Designing a nanobody against a plasmid stabilization system protein

The target is a plasmid stabilization system protein from Calycomorphotria hydatis. Its site combines helices with a strand and presents a hydrophobic patch among charged side chains, many of them acidic. All structures and binding changes described here are computed predictions, not measurements.

Target sequence: MSMYRIRVMPKARRQIEQITQWYHEQASSDVAETWYSGLVDSLDALTERPDRFDLAREDDAVPFELRAMLYGSGKKRNYRVLYTIQDTEVVVLAVRHVARRDLTIDDLQDA

Starting binder, a nanobody of 113 residues: QVQLQESGGGLVQPGGSLRLSCAASGTNLRLRNLGWYRQAPGKERELVASIFASSGAIYAESVEGRFTISRDNVKNTLYLQMNSLKPEDTAMYYCRDLRSGSWGQGTQVTVSS

Folding the sequences together gives this model.
């Protein structure tokens, strides 16, 4: 059993739902489900040594430690998972395409 | 081979509650990422909630605050507690092992006045 739990904040939930729906519409239900289930597996795996990924480039702009994990269901890891570690929780704050602009504190506090 | 069997569906009035169960055989659910999906007539299956092996859950926005996913590792059973039910929740509900992609047979939930 991992010592950590996953908590996915409301903004990240909406982003996951939007990306999953985008794959349903632009590709297929099978592609969307592969992306979703792979993301869930990657988030669950994050509870094993959650400090192993580097600080995000936006870390200096927030009052807490911000980390980024790259994720993709295919050969390219084209999404950033933004998270922080609080006590015994891995708190997922955002899931965004890597080409998106740098996050601000406002982007992360709407959790 | 993973086998999943849903139960606990039924007819309920708006505002009522139901608890769905998903009993598993052929796998140990405590190490699995699991989900509940639903399919209303004429629509595609949609995710309702998922639960991590490490604990924690993701809910569809439409059910947030009303539904709770949980697991009992002793009984090897996944649950969905559904409160404040609405007619829009009427659907066949399925549990799924997200890694294998295995589905259960489904249990019908009907919310009607």
């Amino acid at each position: 059993m991992s010592m950590y739990r996953i908590r996915v904040m409301p903004k990240a939930r909406r982003q996951i739902e939007q990306i999953t729906q985008w794959y349903h519409e632009q590709a297929s239900s099978d592609v969307a489900e592969t992306w979703y289930s792979g993301l869930v597996d990657s988030l669950d795996a994050l509870t094993e040594r959650p400090d192993r990924f580097d600080l995000a480039r936006e870390d200096d702009a927030v009052p807490f430690e911000l980390r980024a994990m790259l994720y993709g269901s295919g050969k390219k890891r084209n999404y950033r998972v933004l998270y922080t570690i609080q006590d015994t929780e891995v708190v997922v704050l955002a899931v965004r395409h890597v080409a998106r602009r740098d996050l601000t504190i406002d982007d992360l506090q709407d959790a | 081979q993973v086998q999943l069997q849903e139960s606990g569906g039924g007819l309920v009035q708006p505002g009522g509650s139901l608890r769905l169960s998903c009993a598993a055989s052929g796998t140990n659910l405590r190490l699995r990422n699991l989900g509940w999906y639903r399919q209303a007539p004429g629509k595609e299956r949609e995710l309702v909630a998922s639960i991590f092996a490490s604990s924690g859950a993701i809910y569809a926005e439409s059910v947030e605050g009303r539904f709770t996913i949980s697991r009992d590792n002793v009984k090897n059973t996944l649950y969905l507690q559904m409160n404040s039910l609405k007619p829009e929740d009427t659907a066949m509900y399925y549990c799924r092992d997200l890694r294998s992609g295995s589905w259960g047979q489904g249990t019908q939930v009907t919310v009607s006045s």

Numbering is sequential along each chain rather than by an antibody scheme, and residues belong to the binder unless marked as the target's.

In the starting design, the CDR2 loop lies against target I6, V8, Y36, V40, L43 and D44. CDR1 reaches target V40 and D41, while R96 in CDR3 forms a salt bridge with target E33. From the framework, L47 rests on target Y36 and E64 pairs with target R13. Each mutant is built from the best design so far, called the parent, and compared with it.

1. Problem: Do I58E in CDR2 and R99Y in CDR3 improve recognition of the target? Solution: No, predicted recognition worsens greatly. In the parent, I58 rests on target V8 and R99 grazes target D41, whereas the mutant finds no reliable pose. A carboxylate beside valine and a lost positive charge near aspartate could each be costly, but their effects cannot be separated.

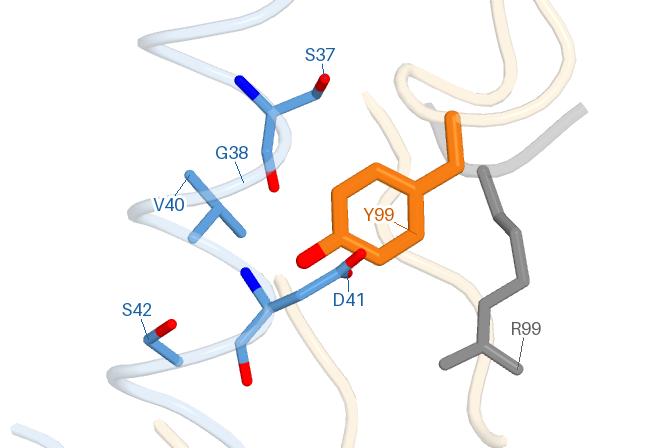
R99Y overlaid on the parent's pose near target S37, V40 and D41, with the old side chain gray, the new one orange and target residues blue. These views use one predicted model apiece and draw its polar contacts as dashes; the description keeps to bonds found in a majority of the models.

2. Problem: Briefly, what do N33V in CDR1 and G56E in CDR2 do to binding? Solution: They are predicted to impair it severely. N33 lies against target V40 and hydrogen-bonds to target D41, while G56 skims target I6. The mutant cannot be placed with confidence. Valine cannot keep that hydrogen bond, and glutamate brings charge near a nonpolar residue, so either may be responsible.

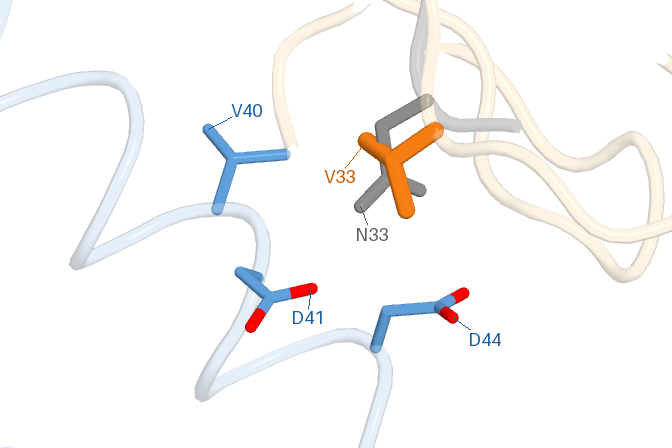
N33V beside target V40, D41 and D44.

3. Problem: How does F52R in CDR2 change binding? Solution: It sharply erodes predicted binding. The F52 ring sits among target I6, V8, V40, L43 and D44, and no convincing complex forms with arginine. This mostly hydrophobic patch probably suits a charged group poorly, even with an aspartate at its edge.

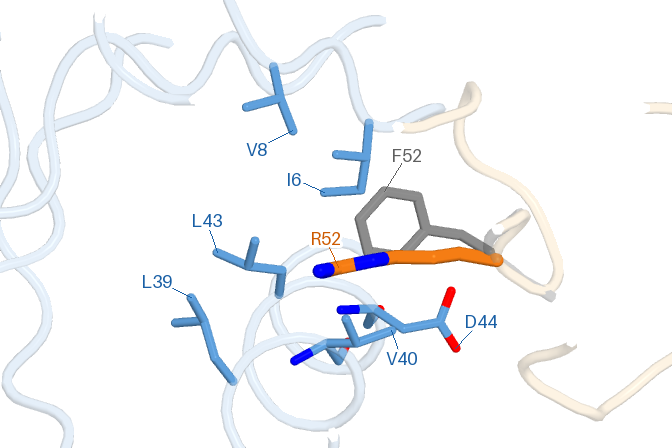
F52R overlaid on the parent's pose among target I6, V8, V40, L43 and D44.

4. Problem: Which binds more tightly, the F52Y mutant or the parent? Solution: The parent, by a wide predicted margin. Tyrosine keeps the ring that meets target I6, V40 and L43, yet the mutant's placement becomes uncertain. The added hydroxyl may lack room or a hydrogen-bonding partner.

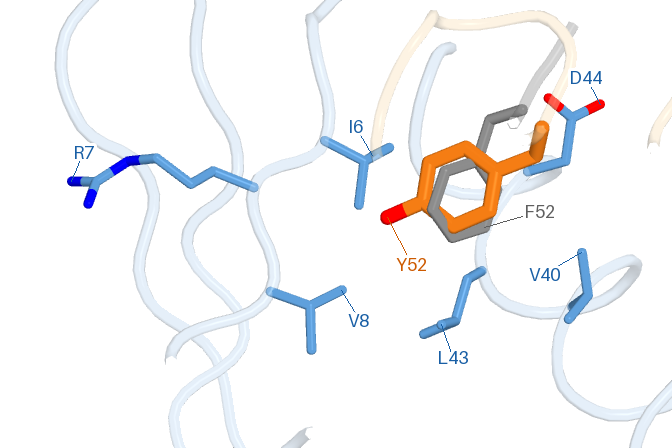
F52Y among target I6, V8, V40, L43 and D44.

5. Problem: Does the nanobody bind better with F52H? Solution: No, it is predicted to bind far worse, with no dependable pose. Histidine is aromatic but smaller and more polar than phenylalanine. Together with the arginine and tyrosine mutants, this suggests that the patch around target V40 and L43 wants a closely fitting nonpolar group.

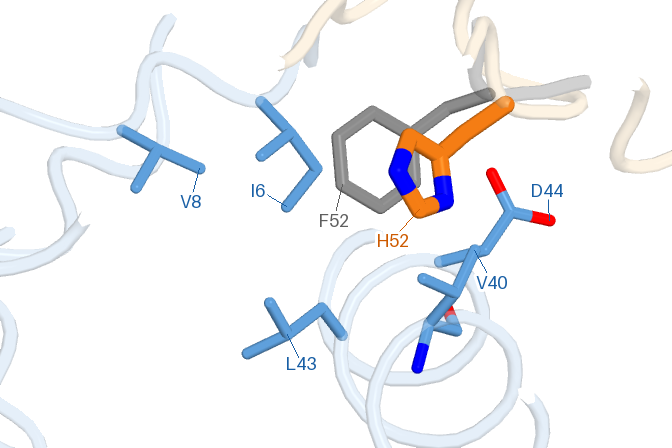
F52H overlaid on the parent's pose near target I6, V8, V40, L43 and D44.

6. Problem: Does S54K in CDR2 confer improved recognition? Solution: No, predicted recognition is about the same, and the parent stays. Lysine keeps the backbone hydrogen bond to target D44 and trades serine's other hydrogen bond there for a salt bridge. It still touches target T47 and adds target M3. Elsewhere, L98 gains a backbone hydrogen bond to target S37, while F52 loses target V8. Gains and losses appear to cancel.

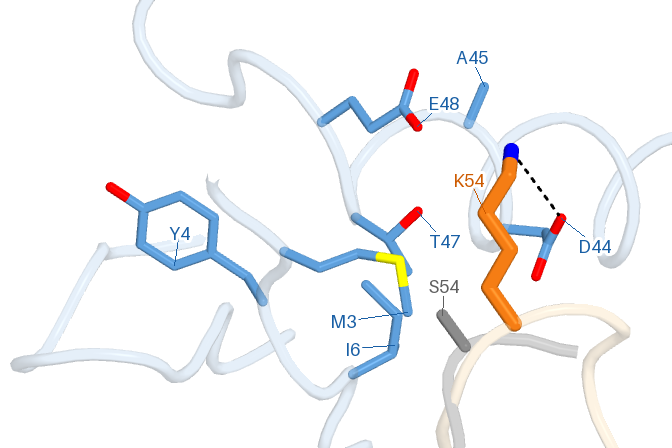
S54K near target M3, D44 and T47.

7. Problem: Briefly, what does N33Q do to binding? Solution: It badly impairs modelled binding. Glutamine offers the same amide that N33 presents to target D41, but the mutant has no settled position on the target. The extra methylene may carry that amide past its partner.

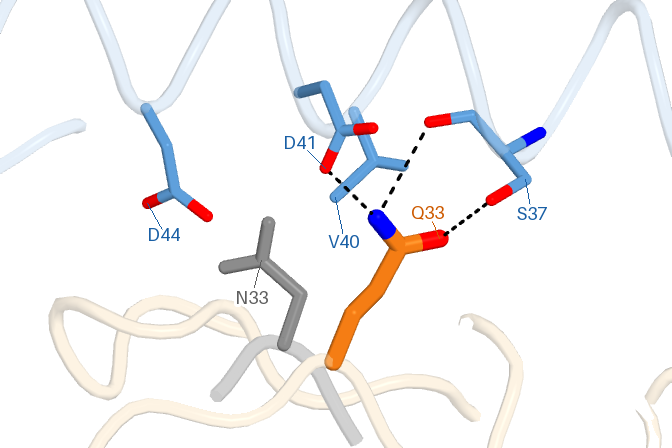
N33Q beside target S37, V40, D41 and D44.

8. Problem: How does G56L change binding to the target? Solution: It erodes predicted binding heavily. G56 only brushes target I6, and although leucine could in principle pack there, no trustworthy complex emerges. This part of CDR2 may need glycine's small size or backbone freedom.

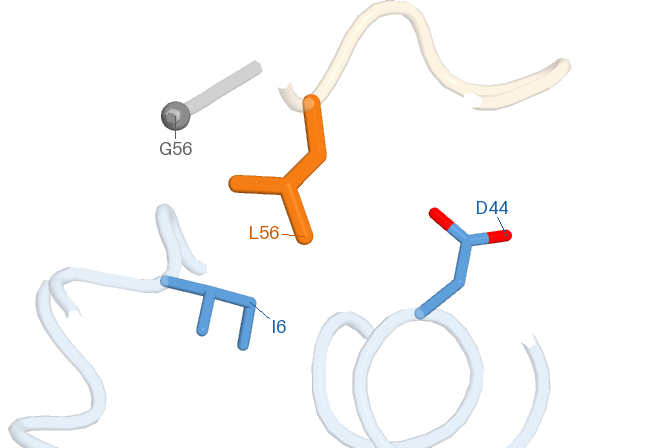
G56L near target I6 and D44.

9. Problem: Which binds more tightly, the parent or the mutant with L29F in CDR1? Solution: The mutant is predicted to, and it becomes the parent. Neither leucine nor phenylalanine touches the target steadily, so the contacts do not explain the gain. An effect on loop shape is one possibility.

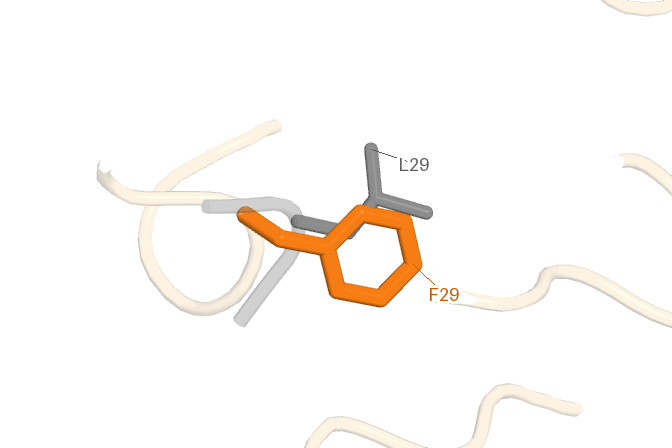
L29F, with no target residue close enough to be drawn.

10. Problem: Does the nanobody bind better with S55G and G56N in CDR2? Solution: No, it is expected to bind far worse. In this parent, S55 leans on target R5 and shares a backbone-to-backbone hydrogen bond with target I6, which G56 grazes. The mutant lacks a credible pose. The result fits a need for glycine at position 56, although neither replacement is isolated.

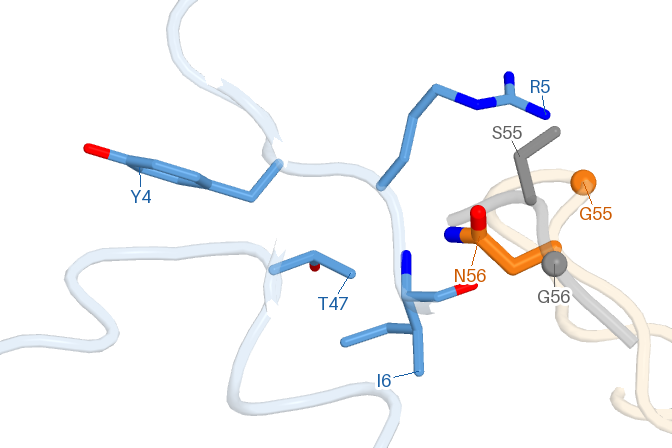
S55G and G56N beside target Y4, R5, I6 and T47.

11. Problem: Do S50D and A53F in CDR2 improve recognition? Solution: No, computed recognition worsens greatly. S50 touches and hydrogen-bonds to target Y36, and A53 just reaches target D44. With the mutant's placement unresolved, a buried charge at position 50 and crowding at position 53 are both plausible causes.

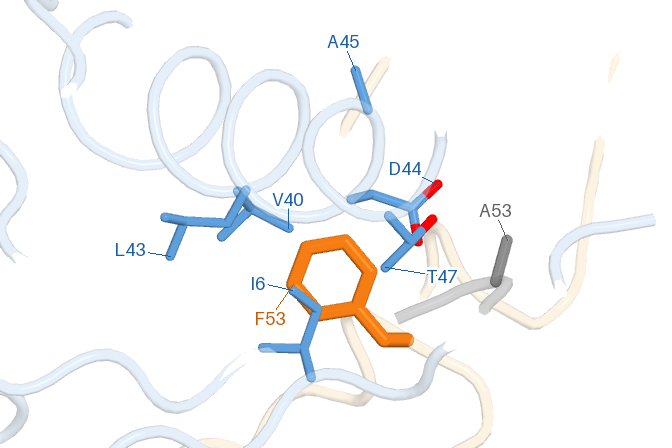
A53F overlaid on the parent's pose near target I6, L43, D44 and T47.

12. Problem: Briefly, what does N33H do to binding? Solution: It improves predicted binding and is carried forward. Histidine keeps the contact with target V40 and the hydrogen bond to target D41, and now also packs against target D41 and D44. Elsewhere, I58 gains target R13 and F52 loses target V8. A compact ring seems to add surface while holding its donor in place, which flexible glutamine may fail to do.

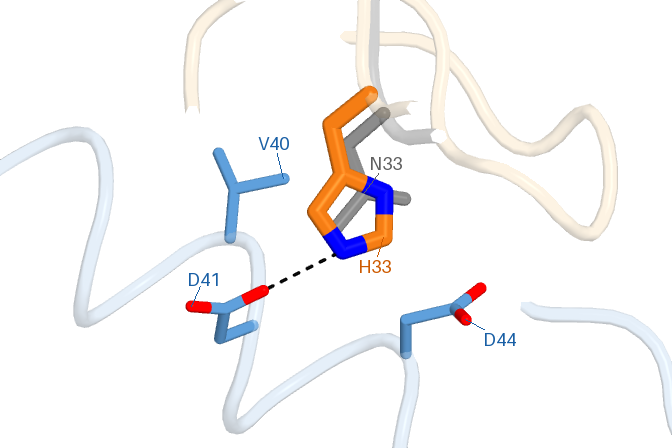
N33H beside target V40, D41 and D44.

13. Problem: How does R32K in CDR1 change binding? Solution: It strongly erodes predicted binding, despite keeping the charge. R32 has no lasting contact with the target, yet the mutant cannot be positioned reliably. The contacts offer no explanation, though arginine might support the loop from within.

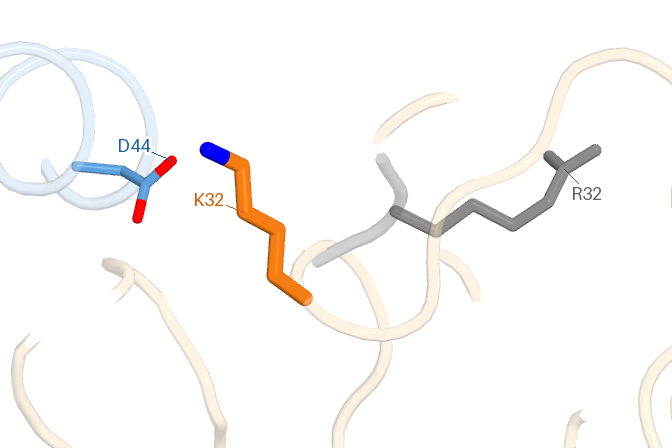
R32K overlaid on the parent's pose near target D44.

14. Problem: Which binds more tightly, the mutant with F52L and G56N or the parent? Solution: The parent is predicted to, by far. Leucine retains target V40, L43 and D44 but loses target I6. N56 settles against target R5 and I6, hydrogen-bonding to the latter's backbone, and framework E61 gains a salt bridge with target R14. These additions apparently cannot make up for losing the ring, the glycine or both.

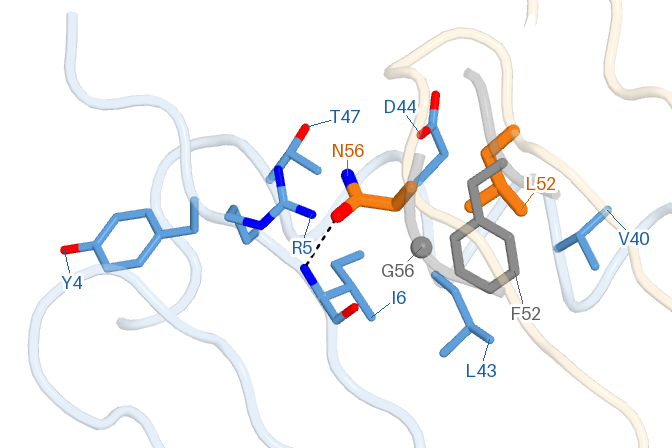
F52L and G56N among target R5, I6, V40, L43 and D44.

15. Problem: Does the nanobody bind better with F29I? Solution: No, modelled binding is far worse, and the pose becomes uncertain. F29 makes no stable contact with the target, so the cause is unclear. Phenylalanine has now outdone both leucine and isoleucine, perhaps because its ring helps organize CDR1.

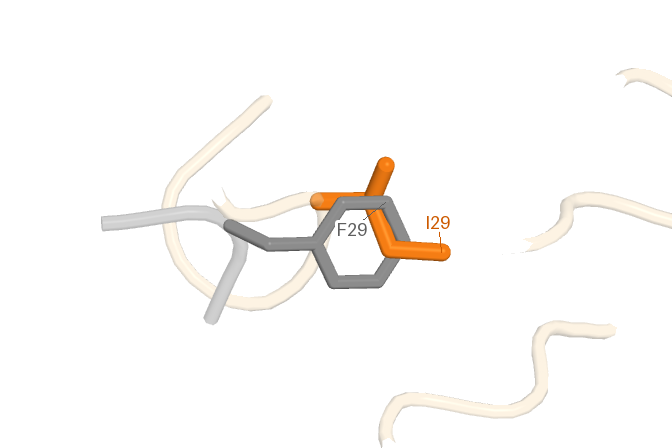
F29I, with no target residue near enough to show.

16. Problem: Do L31D in CDR1 and A57V in CDR2 improve recognition? Solution: Yes, predicted recognition improves, and both replacements join the parent. Position 31 still has no steady contact, and valine, like alanine, only skims target V8 and R13. Elsewhere, F52 regains target V8 and I58 gains target Y36, while framework E44 loses a hydrogen bond to target H24 and L98 leaves target V40. The interface may shift subtly, but neither replacement can be credited alone.

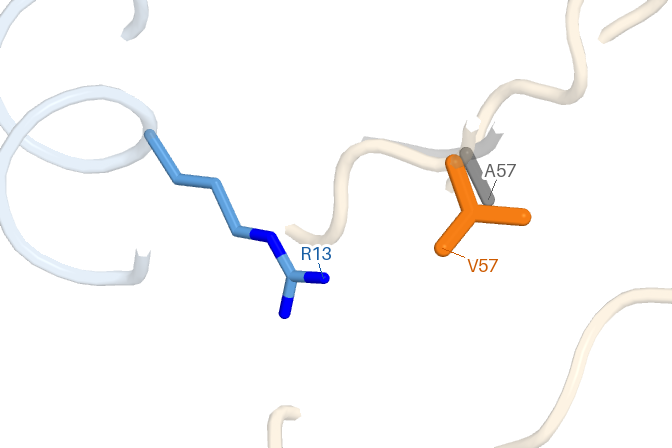
A57V near target R13.

17. Problem: Briefly, what do S54Y and I58Y do to binding? Solution: They are expected to impair it severely. S54 hydrogen-bonds to target D44, and I58 fits among target V8, R13 and Y36. No reliable complex appears with the tyrosines, either of which may be too bulky for its place in CDR2.

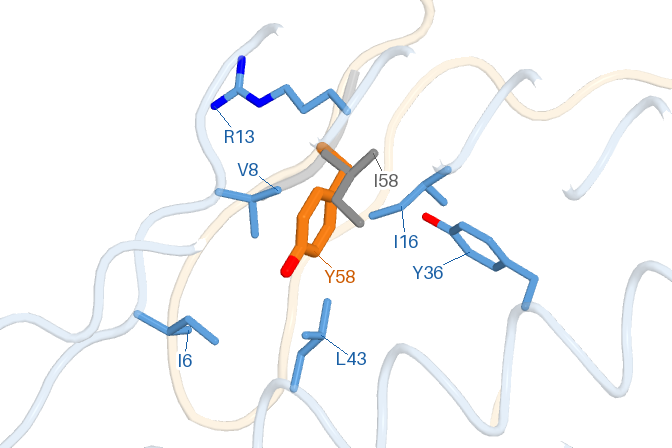
I58Y overlaid on the parent's pose near target V8, R13, I16 and Y36.

18. Problem: How do S55G in CDR2 and G101K in CDR3 change binding? Solution: They boost predicted binding, and both are kept. G101 has no steady contact, whereas lysine forms a salt bridge with target D30. Position 55 does not engage the target in either this parent or the mutant. E44 recovers target H24 and L98 recovers target V40, while framework Y37 loses target E33 and I58 loses target Y36. The new charge pair is a plausible cause, but it is not tested alone.

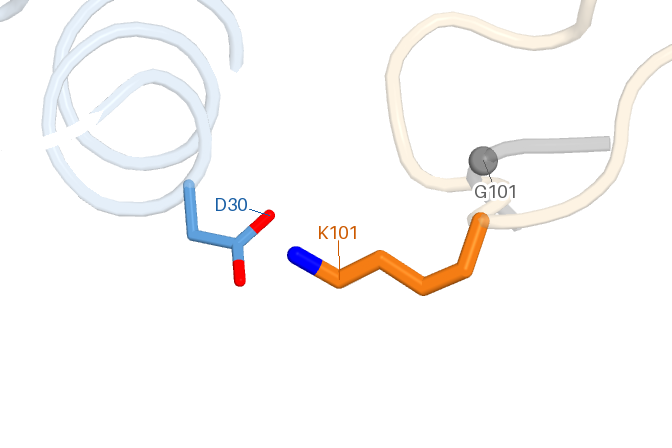
G101K beside target D30.

19. Problem: Which binds more tightly, the V57W mutant or the parent? Solution: The parent is predicted to, so valine stays. V57 lightly touches target V8 and R13, and tryptophan adds only a glancing contact with target R5. The large ring seems to bring bulk to CDR2 without finding a surface to cover.

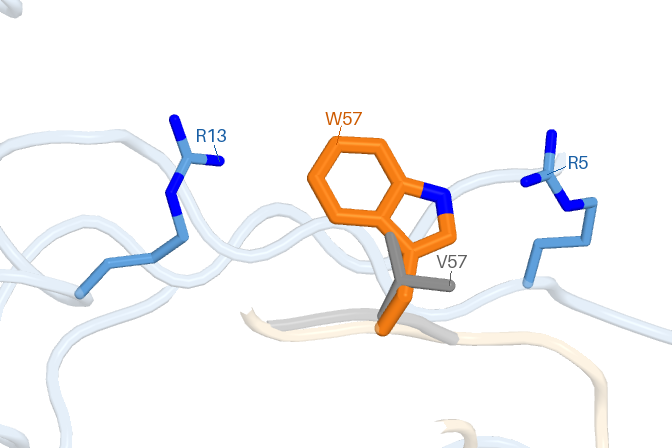
V57W near target R5 and R13.

The best design is mutant 18, which carries L29F, L31D, N33H, S55G, A57V and G101K. It has a confidently modelled interface and is predicted to bind far better than the starting design.

Final sequence: QVQLQESGGGLVQPGGSLRLSCAASGTNFRDRHLGWYRQAPGKERELVASIFASGGVIYAESVEGRFTISRDNVKNTLYLQMNSLKPEDTAMYYCRDLRSKSWGQGTQVTVSS

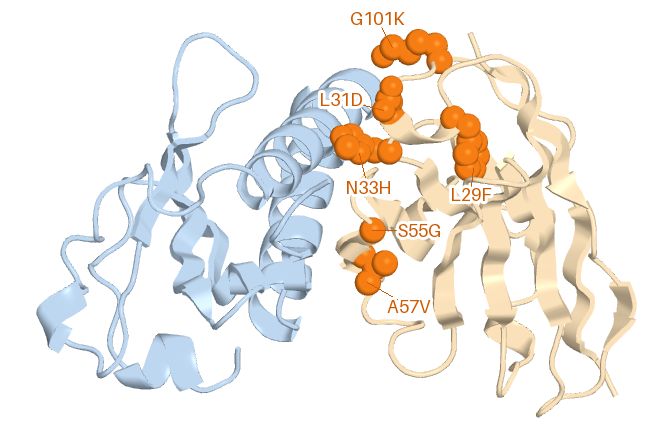
The final complex, with the target pale blue, the binder pale orange and side chains that differ from the start as orange spheres.

Against this target, the predictions favor a nonpolar center. F52 covers target I6, V40 and L43, I58 meets target V8, and L47 and L98 lie against target Y36. Beside this center they favor compact hydrogen-bonding groups, with H33 at target D41, S50 at target Y36 and S54 at target D44, although lysine serves about equally at position 54. Complementary charges complete the interface: R96, R99 and K101 pair with target E33, D41 and D30 respectively, and E64 pairs with target R13.

The predictions disfavor polar or charged replacements for F52, glutamine at position 33 and tryptophan at position 57. Every mutant that replaces G56 or I58 also fares poorly, though only G56L is tested alone. Finally, they favor keeping F29 and R32, where even a conservative-looking replacement is costly although neither residue steadily touches the target.